The target is a YkgJ family cysteine cluster protein from Archaea.

Target sequence: MELTEEDIRRIEKLGFKREGFTVTHADGRVTLKNVNGHCIFLDESTGKCTIYPHRPIGCRLYPIIYDEASGDVTVDPECPAAYTVSRKELEKARSKVLKLIKTIEREALARLRIHP

Starting binder: QHRLTRQGSSAERFRRIFELLLEEYRELKRSGKDPERIEEALRKMRNLSKEFKEDNPNNKEAQELIRELMAKI

Modelled complex:
């Protein structure tokens, strides 16, 4: 899951160190760290997120995602619960997903800049 | 695994980001006064290319794109 700096700050306030739950990529994007193919905050015994009230914005919108190929907001076809998302829910989330993508890109490019 | 983006083409994004770094590198080279920042720009382009290669193993088109862009340095 791609993260905003706001998402990172919110999780840090819970007592987690940034380097302990993030991966920074060479393109400047930051994602949640995975452990054994699962989100680091997944409790395997319950199947629940241990930080549920403080989830990244992308996690709150999932399975509604951005598809780069079409340039459109869609339901993730790989999600087992994809059939539960109505067209109305998708349309209501569209502007939120597009705003989030713009924020992710802006912050990624800012991390790549060479500073004096 | 949850995701925000279903990526359509990693090659297009790789080219775009590489070319942004290349333009910053060329500006730094023209100034000639900041060897540490010039080296940082080179390192970022190399790291980006390394990650792109690792994400596209045994991909001839990816290797050709890396070669094309690296030649512009």
């Amino acid at each position: 899951m791609e993260l905003t700096e706001e998402d990172i700050r919110r999780i840090e306030k819970l007592g987690f160190k940034r380097e302990g739950f993030t991966v920074t990529h060479a393109d400047g994007r930051v994602t949640l760290k995975n452990v054994n193919g699962h989100c680091i905050f997944l409790d395997e015994s319950t199947g629940k997120c241990t930080i549920y009230p403080h989830r990244p914005i992308g996690c709150r919108l999932y399975p509604i995602i951005y598809d780069e190929a079409s340039g459109d907001v869609t339901v993730d076809p790989e999600c087992p619960a994809a059939y539960t998302v109505s067209r109305k829910e998708l349309e209501k989330a569209r502007s939120k997903v597009l705003k989030l993508i713009k924020t992710i890109e802006r912050e990624a490019l800012a991390r790549l800049r060479i500073h004096p | 695994q949850h995701r925000l983006t279903r990526q359509g083409s990693s090659a297009e994004r790789f080219r775009r980001i590489f070319e942004l770094l290349l333009e910053e590198y060329r500006e730094l080279k023209r100034s000639g006064k900041d060897p540490e920042r010039i080296e940082e720009a080179l390192r970022k382009m190399r790291n980006l290319s390394k990650e792109f290669k690792e994400d596209n193993p045994n991909n001839k088109e990816a290797q050709e794109l890396i070669r094309e862009l690296m030649a512009k340095i």

All structures and effects described here are computed, not measured by experiment.

## Step 1: R16N+E51L

The starting binder is the first baseline. Its Arg16, in helix 1, forms a salt bridge with the target's Glu105. Its Glu51, in helix 2, lies against target His25 and Ala26 and hydrogen-bonds to the Ala26 backbone.

Computed binding goes down sharply, and no reliable complex emerges. Asparagine is short and uncharged, and leucine's side chain cannot hydrogen-bond, so either change could remove a polar anchor.

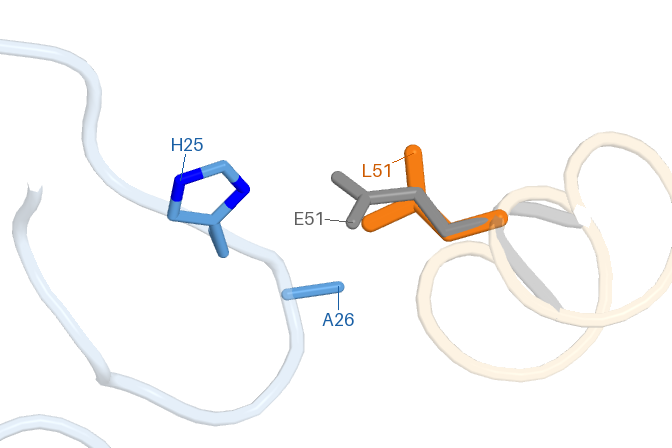
E51L overlaid on the baseline pose near target His25 and Ala26, with the old side chain gray, the new one orange and target residues blue. Dashes in these pictures mark polar contacts in a single prediction; some don't hold up in repeat predictions, and the text doesn't count them.

## Step 2: R13E+E51I

The binder's Arg13, in helix 1, pairs with target Asp27 and rests against the like-charged Arg29. Glu51 again gives way to a hydrocarbon side chain.

The variant scores far below the baseline, its placement uncertain. Glutamate may be repelled by Asp27, while isoleucine cannot supply the hydrogen bond to Ala26.

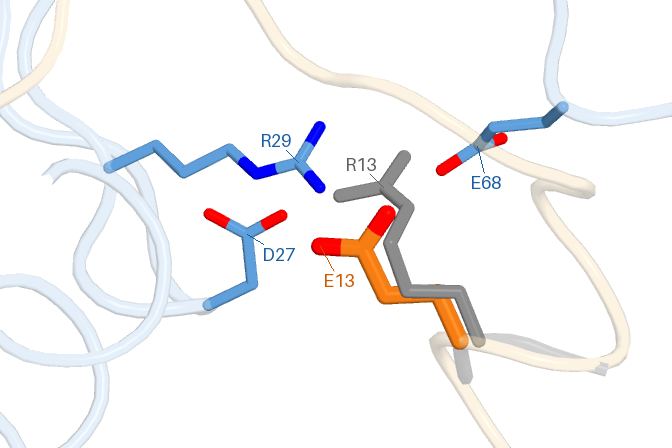
R13E overlaid on the baseline pose, with target Asp27, Arg29 and Glu68.

## Step 3: R3V+E51Q

Arg3, in the binder's N-terminal loop, makes salt bridges with target Asp76 and Glu78. Glu51, beside target His25 and Ala26, becomes its amide.

The pair is expected to hurt. Val3 only grazes the target, although binder Arg6 takes up a bridge to Glu78. Gln51 keeps just the packing on Ala26. The lost hydrogen bond there may matter, as may valine's branching next to the loop backbone.

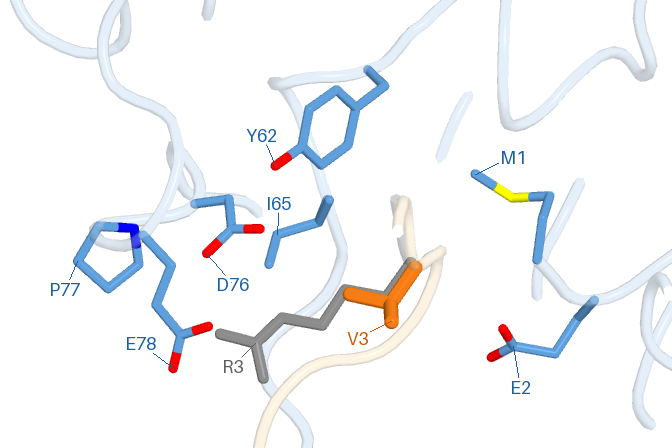
R3V with target residues including Glu2, Asp76 and Glu78.

## Step 4: I17L+L48F

The binder's Ile17, in helix 1, lightly touches target Asp27, Glu105, Leu109 and Leu112. Leu48, in helix 2, packs against target Ala26 and Asp27.

Computed binding falls steeply, with no dependable pose. Both positions stay hydrophobic, which suggests a problem of shape or bulk, but the contacts do not identify it.

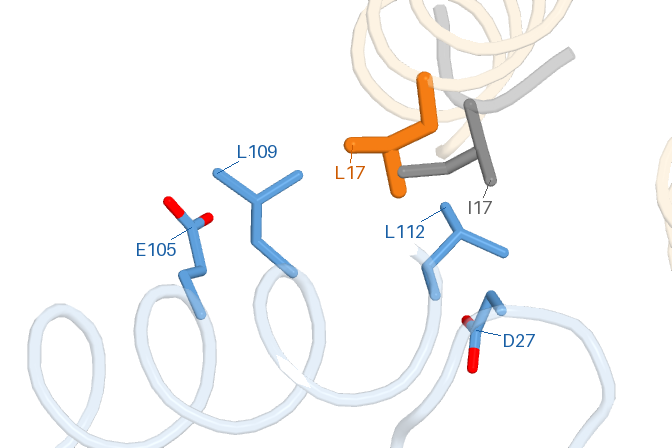
I17L among target Asp27, Glu105, Leu109 and Leu112.

## Step 5: E24L+E51Y

Glu24, in the binder's helix 1, lies along target Arg113 and Ile114 and hydrogen-bonds to the Ile114 backbone. Glu51 makes a similar bond to target Ala26.

This combination scores far below the baseline and cannot be placed with confidence. Leucine has no polar tip, and tyrosine holds its hydroxyl on a large, rigid ring, so both bonds may be lost.

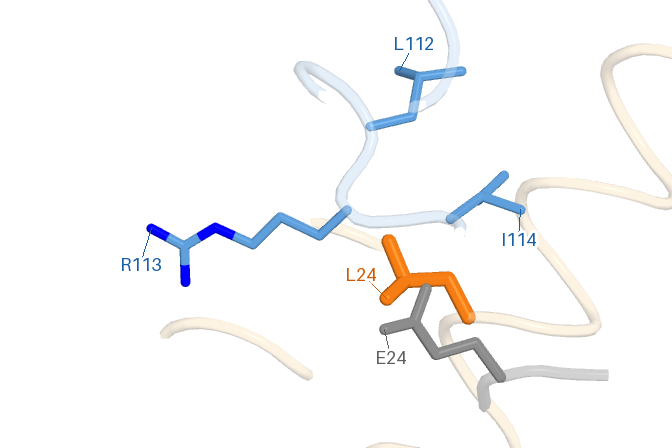
E24L beside target Leu112, Arg113 and Ile114.

## Step 6: A41L+L48K

Both changes are in the binder's helix 2, where Ala41 just brushes target Ile114 and Leu48 rests on target Ala26 and Asp27.

They are expected to hurt badly, and the modelled complex is unreliable. Leucine may be too large for position 41, or lysine may pack poorly at 48 despite the nearby negative charge.

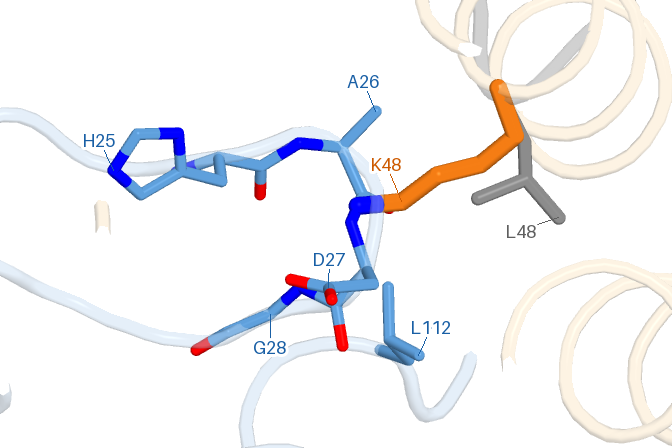
L48K overlaid on the baseline pose, with target residues including Ala26, Asp27 and Leu112.

## Step 7: R16K+E51H

The binder's Arg16, partner of target Glu105, becomes another cation. Glu51, against target His25 and Ala26, becomes histidine.

Computed binding goes down. Lys16 preserves the salt bridge, and binder Ile17 gains packing on target Leu112. His51, like glutamine before it, retains Ala26 packing but loses the His25 contact and the hydrogen bond, making position 51 the likelier cause.

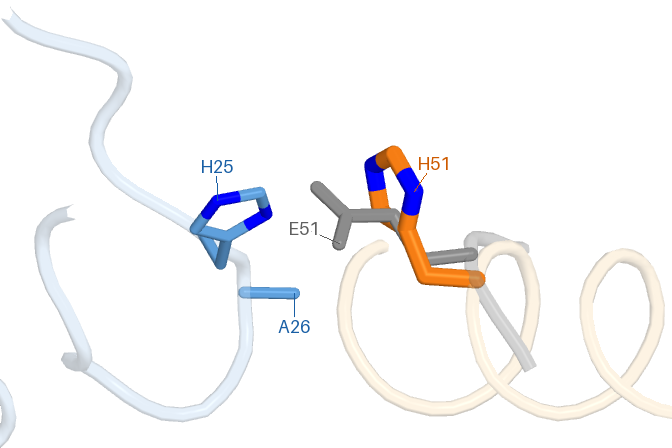
E51H next to target His25 and Ala26.

## Step 8: L4F+E40Y

The binder's loop residue Leu4 packs against target Glu2, Leu100 and Ile101, while its backbone hydrogen-bonds to Glu2 and Tyr66. Glu40, in helix 2, touches target Ile114.

The variant scores below the baseline. Phe4 keeps the backbone bonds and extends its packing to target Ile65, Tyr66, Val97 and Ile104, and Tyr40 still meets Ile114. Binder Arg3 loses its salt bridges, hinting that the larger ring shifts the loop, but the contacts give no clear explanation.

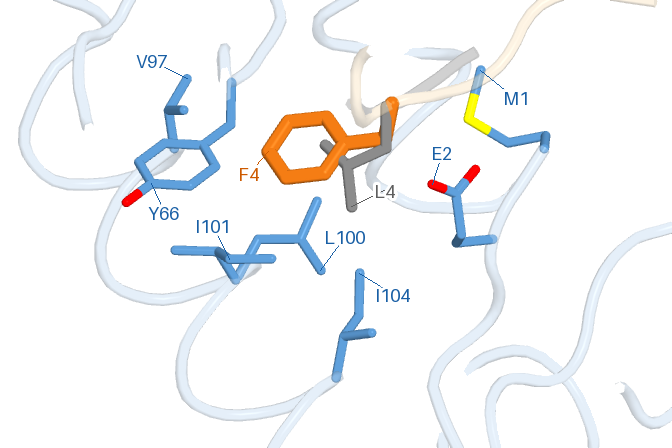
L4F with target residues including Tyr66, Val97, Leu100, Ile101 and Ile104.

## Step 9: Q1N+R3L

In the binder's loop, Gln1 hydrogen-bonds to the backbone of target Gly37, and Arg3 bridges to target Asp76 and Glu78.

Computed binding stays about level, and the baseline is retained. Asn1 keeps the Gly37 bond, while Leu3 packs against target Glu2. The Arg3 salt bridges therefore look dispensable, perhaps because exposed ion pairs gain little over contact with water.

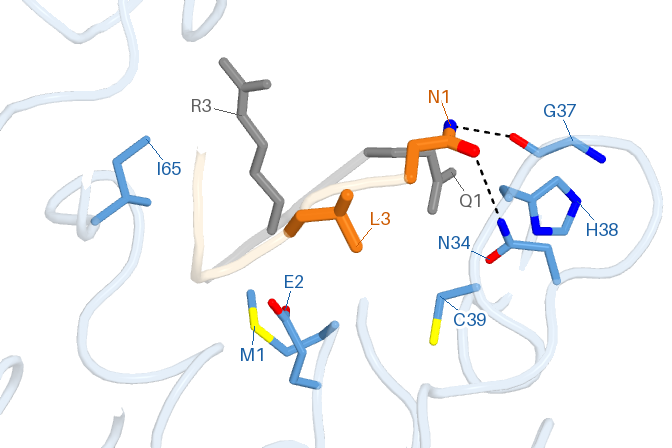
R3L and Q1N with target residues including Glu2, Gly37 and Ile65.

## Step 10: A41L+E51K

The binder's Ala41, at the edge of target Ile114, is enlarged again. Glu51, bonded to the backbone of target Ala26, has its charge reversed.

The design scores far below the baseline, without a trustworthy pose. Crowding at 41 and loss of the glutamate at 51 are both plausible causes, and each fits the earlier steps.

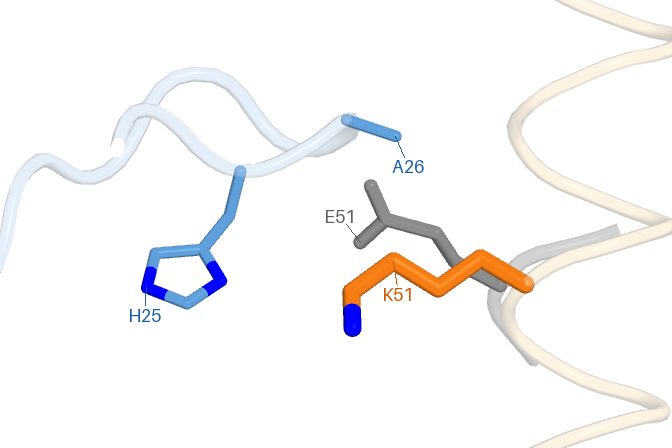
E51K overlaid on the baseline pose beside target His25 and Ala26.

## Step 11: R3M+E24Q

The binder's Arg3, paired with target Asp76 and Glu78, becomes methionine. Glu24, which lies on target Arg113 and Ile114 and bonds to the latter's backbone, becomes glutamine.

Computed binding goes up, and both changes enter the baseline. Met3 makes only glancing contact, and Gln24 keeps the Ile114 hydrogen bond. In the binder's loop, His2 gains a hydrogen bond to target Tyr62 and Thr5 a backbone bond to target Glu2, while Gln1 lets go of Gly37. A neutral amide may suit the target backbone better, or the loop may settle more comfortably; the two effects cannot be separated.

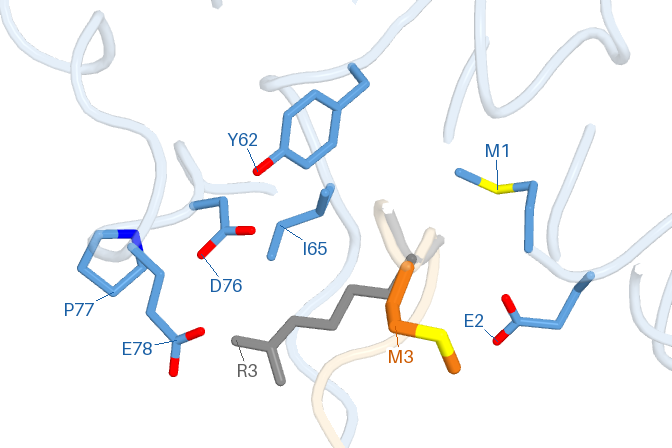
R3M with target residues including Met1, Glu2, Tyr62, Ile65, Asp76 and Glu78.

## Step 12: T5R+K44F

The binder's loop residue Thr5 hydrogen-bonds to target Glu2 and touches Glu68. Lys44, in helix 2, bonds to the backbone of target Leu112 and packs against Ile114.

The pair scores above the baseline and is carried forward. Arg5 forms salt bridges with target Glu2, Glu68 and Glu105 and packs along Tyr66 and Ile101, though it approaches the positive Arg29. Phe44 covers Leu112 and Ile114. Binder Leu21 also meets Leu112 and Gly8 bonds to Glu68, while the His2–Tyr62 and Leu4–Glu2 hydrogen bonds disappear. A cation among acids and a ring on a hydrophobic patch could each contribute.

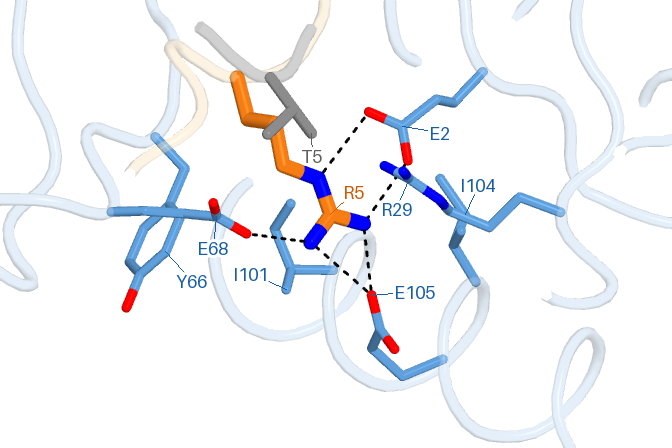
T5R with target residues including Glu2, Arg29, Tyr66, Glu68 and Glu105.

## Step 13: Q1N+L20M

The binder's Gln1 now only skims target Gly37, and Leu20, in helix 1, rests on target Leu109.

The variant scores about even with the baseline and is not adopted. Asn1 bonds to the backbones of target Gly37 and Cys39 and touches His38, while Met20 reaches both Leu109 and Leu112. These added contacts bring no evident gain, possibly because fixing a chain end and a flexible side chain has its own cost.

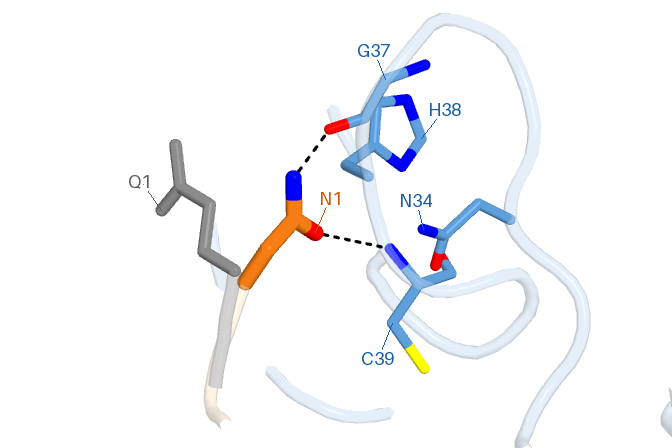
Q1N near target Asn34, Gly37, His38 and Cys39.

## Step 14: I17L+R37E

In the current baseline, binder Ile17 packs against target Asp27. Arg37, in helix 2, lies on target Ile114 and Pro116 and hydrogen-bonds to the backbones of His115 and Pro116.

The changes are expected to hurt greatly, and no convincing pose remains. Glutamate cannot donate hydrogen bonds as arginine does, which may release the end of the target chain. However, I17L also accompanied the large drop in step 4.

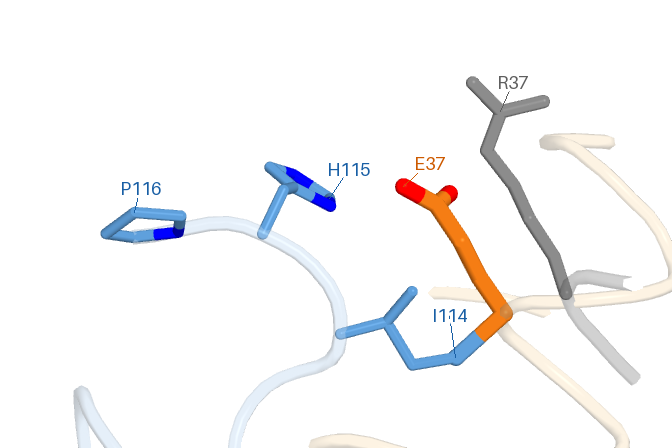
R37E beside target Ile114, His115 and Pro116.

## Step 15: L4K+I17E

The binder's Leu4 sits against target Glu2, Leu100, Ile101 and Ile104, its backbone paired with Tyr66. Ile17 touches target Asp27.

Computed binding goes far down, leaving the arrangement of the chains in doubt. Lysine would bring a charge into a hydrophobic patch, and glutamate would face another acid. Either mismatch could account for the loss.

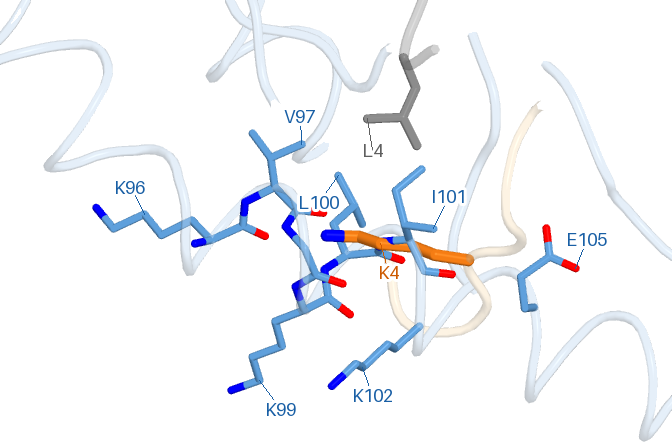
L4K overlaid on the baseline pose, with target residues including Val97, Leu100 and Ile101.

## Step 16: M3T+N47K

The binder's Met3 makes slight contact with target Met1, Tyr62, Ile65 and Asp76. Asn47, in helix 2, grazes target Ala26.

The result scores far below the baseline. Thr3 and Lys47 touch the same residues just as lightly, so the contacts do not explain it. Threonine shares valine's branching near the backbone, which may be unwelcome at position 3, but neither change is tested alone.

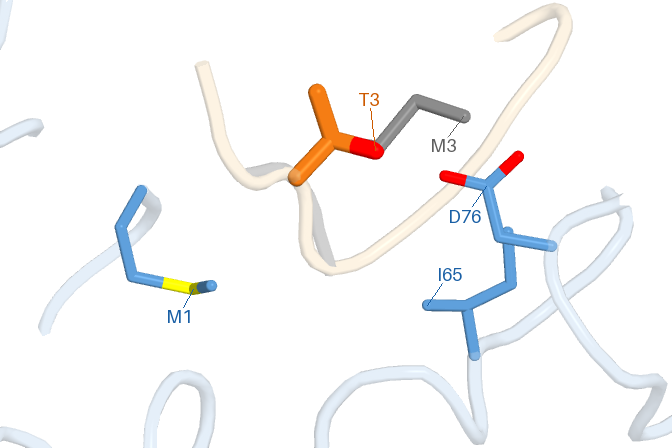
M3T near target Met1, Ile65 and Asp76.

## Step 17: R5T+L21V

The binder's Arg5, bridging target Glu2, Glu68 and Glu105, returns to threonine. Leu21, which packs on target Leu112 from helix 1, is shortened.

Computed binding drops heavily, and the pose is no longer credible. Threonine cannot replace the salt bridges, and valine may fall short of Leu112 or weaken the helix.

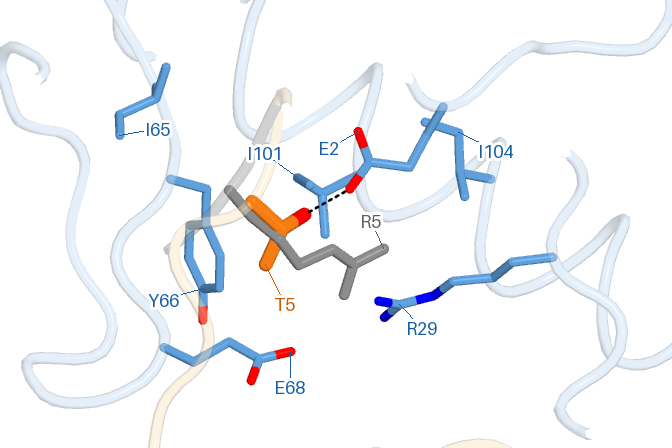
R5T with target residues including Glu2, Tyr66, Glu68 and Ile101.

## What the predictions favor

The best design is the baseline from step 12, carrying R3M+T5R+E24Q+K44F. It scores far above the starting binder, and its interface is predicted with confidence.

Final binder: QHMLRRQGSSAERFRRIFELLLEQYRELKRSGKDPERIEEALRFMRNLSKEFKEDNPNNKEAQELIRELMAKI

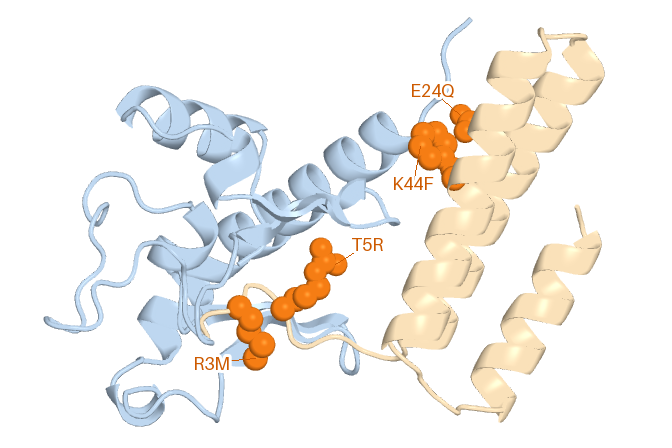
The final complex, with the target pale blue, the binder pale orange and side chains that differ from the start as orange spheres.

Because every step changes two residues, preferences at single positions are inferences. In the binder's loop, the predictions favor backbone pairing with target Tyr66 and Glu68, leucine at 4 against Leu100, Ile101 and Ile104, and arginine at 5 among Glu2, Glu68 and Glu105. Position 3 needs no charge and accommodates methionine or leucine.

On the target's C-terminal stretch, they favor hydrophobic cover from binder Leu20, Leu21, Leu28 and Phe44 over Leu109, Leu112 and Ile114, with binder Gln24 and Arg37 hydrogen-bonding to the target backbone. Near target His25, Ala26 and Asp27, they favor keeping binder Arg13, Ile17, Leu48 and Glu51. Every variant that replaces Ile17 or Glu51 scores lower.

The predictions argue against charge reversals at binder positions 13, 37 and 51, charges at the hydrophobic positions 4, 17 and 48, extra bulk at 4, 41 and 48, and valine or threonine at 3. Matching the target's local charge and shape appears to count for more than simply adding contacts.